Researcher: The binder covers a largely helical surface of ribonuclease VapC, from Aurantimonadaceae, where nonpolar patches lie among charged side chains.

The target is: MKGYLIDTNVISTLAPRKKTFSPSFAHWLRQTDRDGLVFMSVVTLHELERGIERLDLRGATAKAGELRKWLETVLVEFGGAFLPVDLPTAALSGKLEARAIARGGNPGIGDALIAGTAHVNGLTVITENARDFAMFGVCHLLPSQAASI

The starting minibinder is: RPFASLREAKARRSGKGDADRRVELFRKYADEFERALDARERSGDDGERDDLADELEDIASVFLSYWFFFGEDDPASRALGDEFQRLLARFLAQ

Structure prediction before any mutation:
């Protein structure tokens, strides 16, 4: 195992004023990041930017501004940990997505790309959506499970 | 290319370069907070004062959350936390 890939929803729990914030997970994440074992997909950056921009466009300008500042901190601390969607990742993620759909799932392209990134790089996904990532056949843990390590 | 990308990501995780950027960002937010605080202390308009208070609360929320995770990683960040506490005390004393 070469480390952990933090999905979008999990990193979002670290945003200011989140009721889902977990001190034990935050401690685990900080220690694991100090060990050089924390990564994110560029898909997560795309999803965070989209979410913030949507808030701004809907008139929640103050909240969007707060989250933009928070995203700056994510990029300062984790910008070197973002992994690209390259050709092998794109190809594998397409196969994984199609297989999940054939099994009756309805995964999004973002989760498929994250799963492909994890497979190609030998990473364990940290996610609240264990069902979809189990369907992709990728190693995964809930944040609470990761924090118990 | 994928293995080069992972190796490249691991190599970029130097703590020294990150610490300089962290201090710059703490400085930026402390300066933004101080400017908004100064503006609010000068303002006689209730609407403007309320808007500035909201801005101050948002900056503080980001600063304190970020400082909680990383503020003790280096002496300059710790010093900026101390400076920010004095600014926050000015805001709360209004």
């Amino acid at each position: 195992m070469k480390g952990y890939l933090i999905d979008t929803n999990v990193i979002s729990t670290l945003a200011p004023r989140k009721k889902t914030f977990s001190p034990s997970f935050a401690h685990w994440l900080r220690q694991t990041d100090r060990d050089g074992l924390v990564f994110m997909s560029v898909v997560t950056l795309h999803e965070l930017e989209r979410g913030i921009e949507r808030l701004d466009l809907r008139g929640a300008t103050a909240k969007a501004g707060e989250l933009r500042k928070w995203l700056e901190t994510v990029l300062v601390e984790f910008g070197g940990a973002f992994l690209p969607v390259d050709l092998p990742t794109a190809a594998l993620s397409g196969k994984l997505e199609a297989r999940a759909i054939a099994r009756g799932g309805n995964p999004g392209i973002g989760d498929a790309l994250i799963a492909g990134t994890a497979h190609v790089n030998g990473l364990t996904v940290i996610t609240e959506n264990a069902r979809d990532f189990a369907m992709f056949g990728v190693c995964h843990l809930l944040p609470s499970q990761a924090a118990s390590i | 290319r994928p293995f080069a990308s992972l190796r490249e990501a691991k190599a970029r995780r130097s703590g020294k370069g990150d610490a300089d950027r962290r201090v710059e960002l703490f400085r930026k937010y402390a300066d933004e907070f101080e400017r908004a605080l100064d503006a609010r202390e000068r303002s006689g308009d209730d609407g403007e004062r309320d808007d500035l208070a909201d801005e101050l609360e948002d900056i503080a929320s980001v600063f304190l959350s970020y400082w909680f995770f990383f503020g003790e990683d280096d002496p300059a960040s710790r010093a900026l936390g101390d400076e920010f506490q004095r600014l926050l005390a000015r805001f709360l004393a209004q």

Modeller: Every structure and binding outcome here comes from computation, not experiment. Each step makes replacements in the template, the best design so far, and is compared with it.

Researcher: What happens with A9N in the binder's first helix and F70V in its third?

Modeller: Predicted binding is far weaker. A9 rests on the target's F39, and F70 on its E77 and F78, but the variant has no reliable pose. Adding polarity at one nonpolar contact or removing bulk from the other could be responsible.

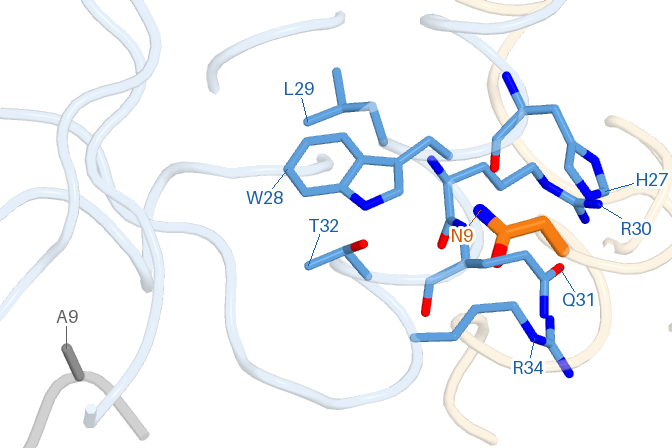
A9N laid onto the template's pose near target W28, R30 and R34, with the old side chain gray, the new one orange and target residues blue. Throughout, dashed lines are the polar contacts of just the one model drawn; the text goes by what most predictions agree on, which may be fewer bonds.

Researcher: And Y66E with F69V, both in helix 3?

Modeller: The modelled interface deteriorates sharply, leaving the binder's placement uncertain. Y66 lies against the target's T73 and E77 and hydrogen-bonds to E77, while F69 covers its L14, F21 and A26. Glutamate may repel E77, and valine offers much less surface than phenylalanine.

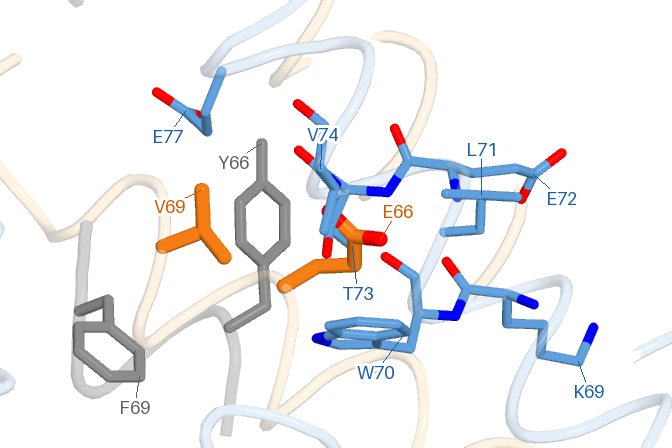
Y66E and F69V laid onto the template's pose near target W70, T73 and E77.

Researcher: What about R22H in helix 2, with F69I?

Modeller: This ranks far worse, again without a dependable pose. R22 forms a salt bridge with the target's E77, which the shorter, mostly neutral histidine probably cannot replace. Isoleucine also removes the ring beside the target's L14, so this step cannot assign the blame.

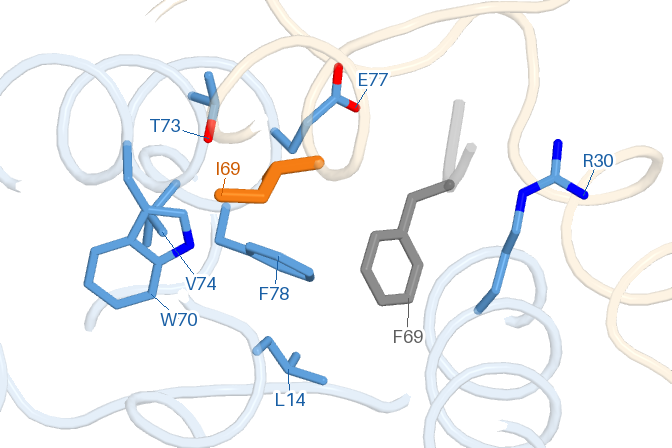
F69I laid onto the template's pose near target L14, R30 and F78.

Researcher: Suppose F69I comes with S61D, also in helix 3.

Modeller: Predicted binding is stronger, and both replacements enter the template. S61 hydrogen-bonds to the target's R17 and E66; D61 forms a salt bridge with R17, although it sits near the like charge of E66. I69 loses the target's F21 but keeps L14, A26 and a backbone hydrogen bond to R30. The new charge pair may explain the gain, and isoleucine's acceptability here casts suspicion on R22H in the previous step.

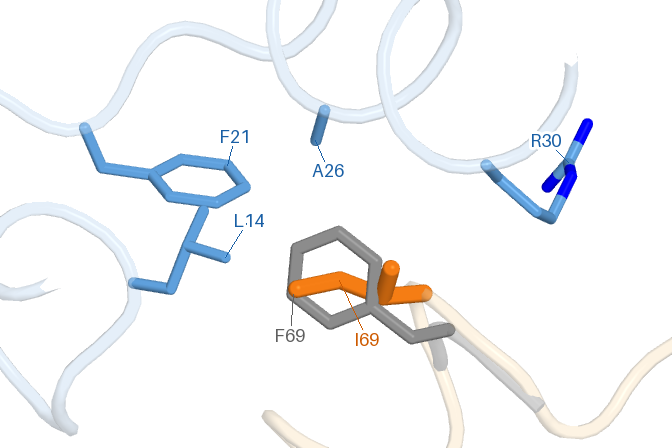
F69I beside target L14, F21, A26 and R30.

Researcher: How do F3M in helix 1 and E72A in helix 3 fare?

Modeller: The ranking is about the same, so the template stays. The binder's F3 touches the target's F82 and P84, and the binder's E72 pairs with the target's R30. Neither new side chain keeps a consistent contact, suggesting that those interactions contribute little.

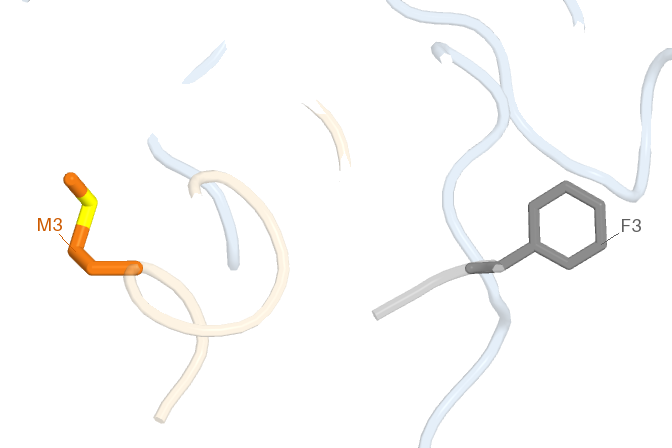
F3M with the old binder laid onto the new pose and no target residue close enough to draw.

Researcher: What follows from L6E in helix 1 and Y29F in helix 2?

Modeller: Predicted binding is essentially unchanged, and neither is kept. L6 sits in a mostly nonpolar target patch including M1, F39 and L83, which glutamate does not engage. Y29 hydrogen-bonds to the target's E72 and K69 backbone; F29 loses those bonds but lies against K69 and T73. The pose also shifts, so losses and gains may cancel.

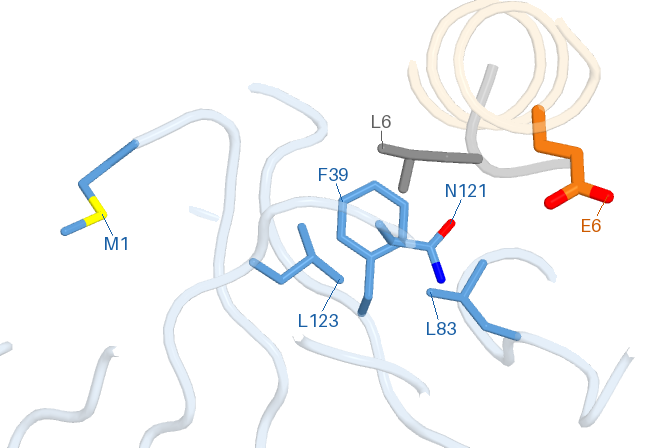
L6E with target M1, F39, L83, N121 and L123.

Researcher: And E32R in helix 2, with Y66F?

Modeller: The design ranks much worse. E32 has a salt bridge to the target's K69, whereas arginine puts two positive charges together. F66 still touches the target's T73 and E77 but lacks the hydroxyl that bonds to E77. Either change could be costly.

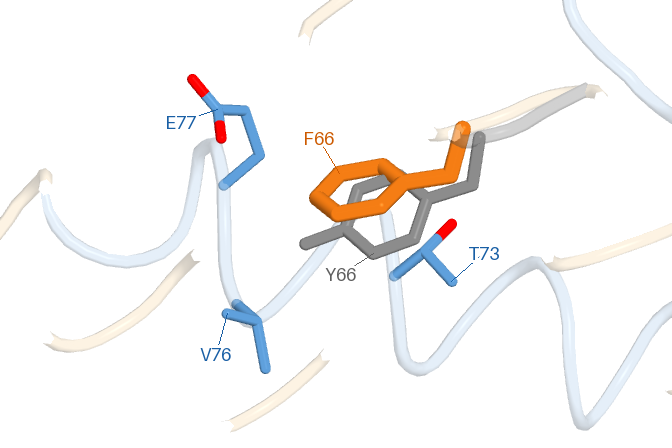
Y66F beside target T73, V76 and E77.

Researcher: What does Y29F do alongside D58S in helix 3?

Modeller: The modelled interface improves, and both are carried forward. F29 again exchanges hydrogen bonds for packing on the target's K69 and T73. S58 only grazes the target's A62 and E66, but it removes an acid from beside E66, plausibly easing repulsion. The binder's I59 also gains contact with K69, while its E32 loses the salt bridge there. Neither replacement can take sole credit.

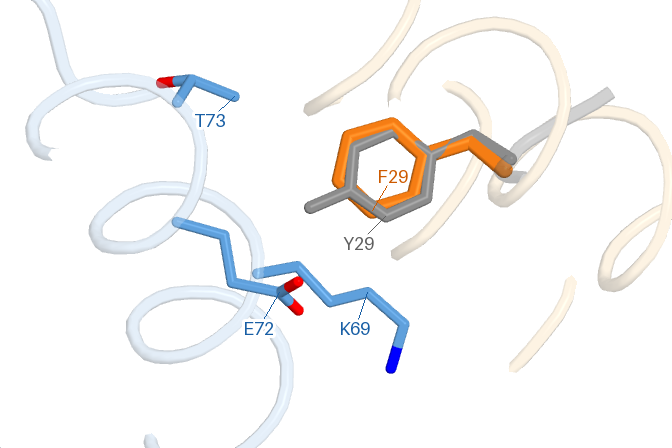
Y29F beside target K69, E72 and T73.

Researcher: How about S58I alone?

Modeller: It ranks about level, so serine stays. Isoleucine reaches further, meeting the target's A62, E66 and K69, and the salt bridge from the binder's E32 returns. These extra contacts bring no clear predicted benefit.

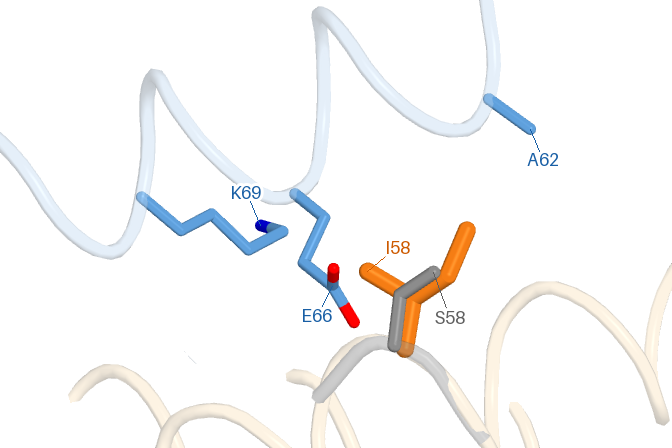
S58I beside target A62, E66 and K69.

Researcher: And R22I alone?

Modeller: Predicted binding becomes far weaker, and no convincing pose remains. Isoleucine cannot reproduce arginine's salt bridge to the target's E77. This single replacement shows that the position matters and, together with R22H, suggests that it needs a long, positive side chain.

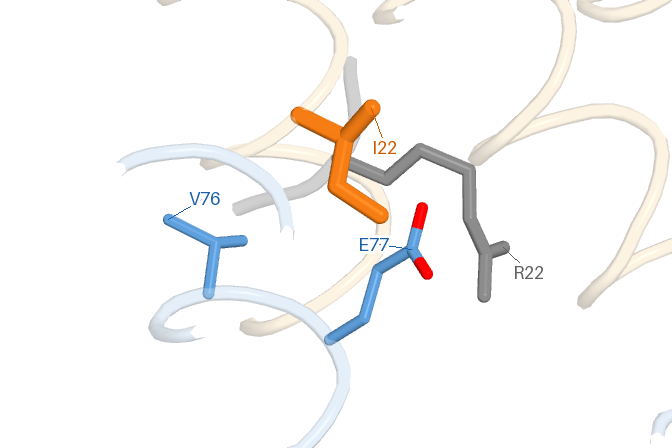
R22I near target V76 and E77.

Researcher: What does F3I do in helix 1?

Modeller: It ranks better and joins the template. By now F3 has no persistent target contact, whereas I3 settles against the target's L37 and F39. The binder's R1 also gains a salt bridge to the target's D86 and a hydrogen bond to N121, though the binder's R13 loses its bridge to D33. The smaller, branched side chain may seat this end of the helix better.

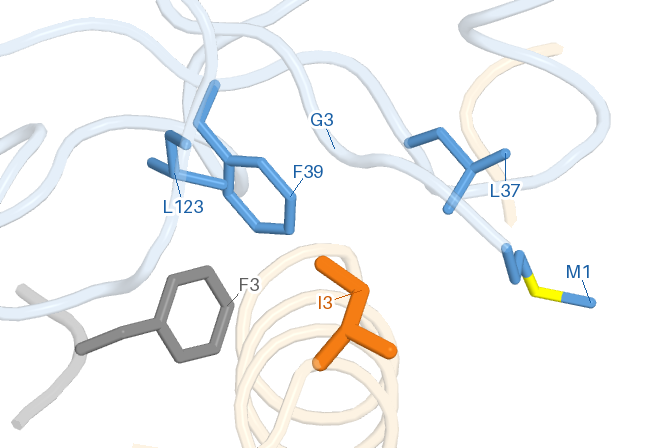
F3I with the old binder laid onto the new pose, near target M1, L37 and F39.

Researcher: What about F29T in helix 2 with I59F in helix 3?

Modeller: There is a large deterioration in the modelled interface. F29 and I59 both lie against the target's K69, with F29 also reaching T73, and neither replacement maintains contact. Lysine's hydrocarbon stem can support nonpolar packing, so threonine may be too small, or phenylalanine the wrong shape.

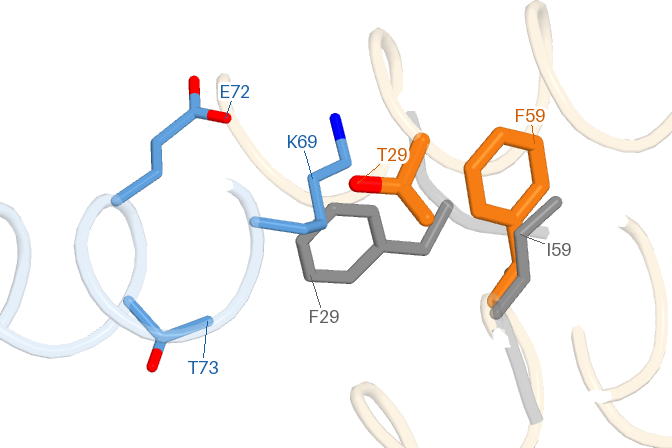
F29T and I59F near target K69, E72 and T73.

Researcher: And L6F in helix 1 with F68Y in helix 3?

Modeller: Predicted binding is weaker. F6 keeps leucine's contact with the target's F39 but trades N121 for L83, and the binder's R1 loses its hold on D86 and N121. Y68 touches the target's F21 just as F68 does. Extra bulk at position 6 may displace the binder's tip, although the added hydroxyl at 68 could also contribute.

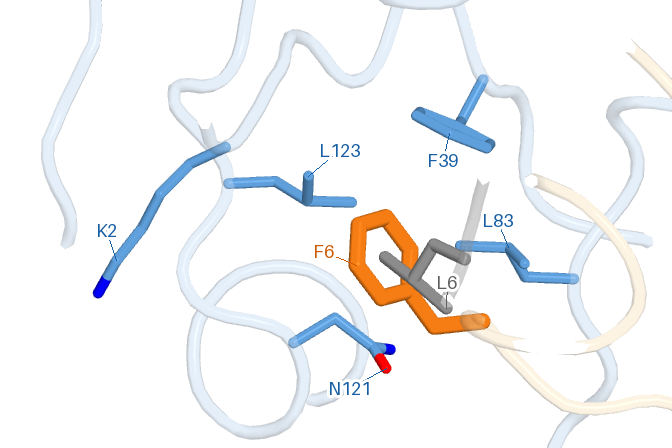
L6F beside target F39, L83 and N121.

Researcher: How do R22E and L25F, both in helix 2, turn out?

Modeller: They rank far worse, with no trustworthy placement. Glutamate would face the target's E77 with a like charge in place of arginine's salt bridge. L25 fits against the target's E72, T73 and V76, where a ring might crowd, but losing R22 could be explanation enough.

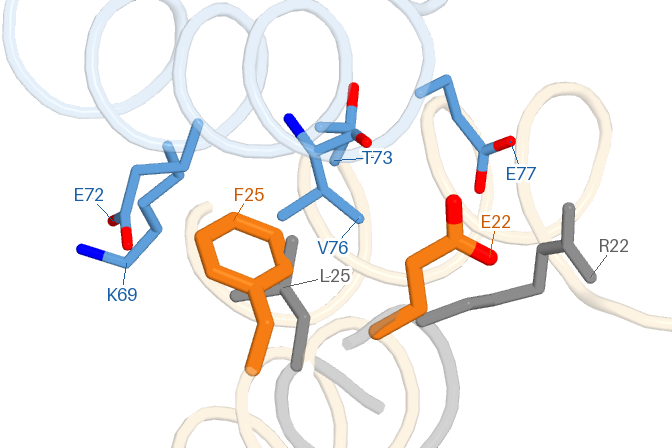
R22E and L25F laid onto the template's pose near target E72, T73, V76 and E77.

Researcher: What about K28R in helix 2 with S58Q?

Modeller: The modelled interface holds roughly steady, and the template stands. Arginine preserves lysine's salt bridge to the target's E72. Glutamine contacts the target's A62 and E66 more fully than serine, but as with isoleucine, more contact from position 58 gives no evident advantage.

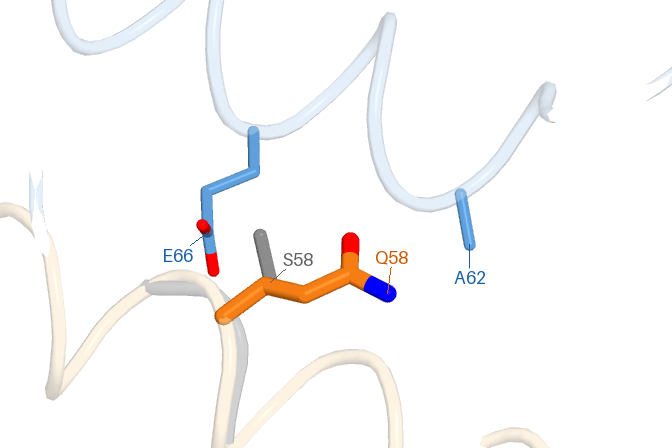
S58Q beside target A62 and E66.

Researcher: And K28R with Y66F?

Modeller: Predicted binding is much weaker. R28 still pairs with the target's E72, and F66 still lies on its T73 and E77, but the hydrogen bond to E77 is gone. Since K28R is tolerated in the previous step and both designs containing Y66F fare badly, the missing hydroxyl is the likeliest cause.

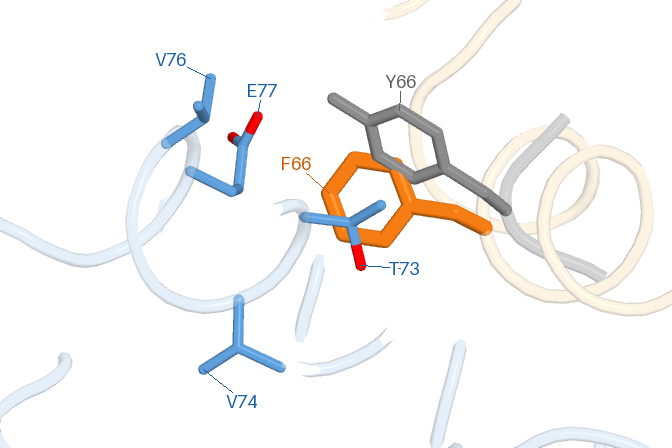
Y66F beside target T73, V74, V76 and E77.

Researcher: Which design is best overall?

Modeller: The template carrying F3I, Y29F, D58S, S61D and F69I. It ranks far better than the start and has a confidently predicted interface.

Its sequence is: RPIASLREAKARRSGKGDADRRVELFRKFADEFERALDARERSGDDGERDDLADELESIADVFLSYWFIFGEDDPASRALGDEFQRLLARFLAQ

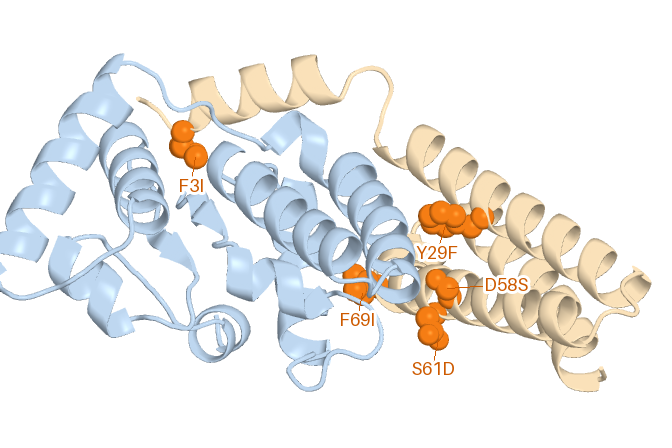
The final complex, with the target pale blue, the binder pale orange and side chains that differ from the start as orange spheres.

Researcher: So what does this target want from a binder?

Modeller: The predictions favor engaging the target's E77 twice, with arginine at binder position 22 and a tyrosine hydroxyl at 66. Around that pair, the best design has nonpolar side chains: L25, F29, I59 and V62 along the target helix bearing K69 and T73, I69 against the target's L14 and A26, and F70 against its F78. At the binder's tip, the predictions favor isoleucine at 3 against the target's L37 and F39, with leucine retained at 6.

The charges appear best matched by aspartate at binder position 61 facing the target's R17, lysine or arginine at 28 facing its E72, and a neutral residue of flexible size at 58, near its E66. Above all, the predictions argue against replacing the binder's R22 or Y66. More tentatively, since these replacements come in pairs, they discourage shrinking 29 or 70, placing rings at 6 or 59, and putting a positive charge at 32, beside the target's K69.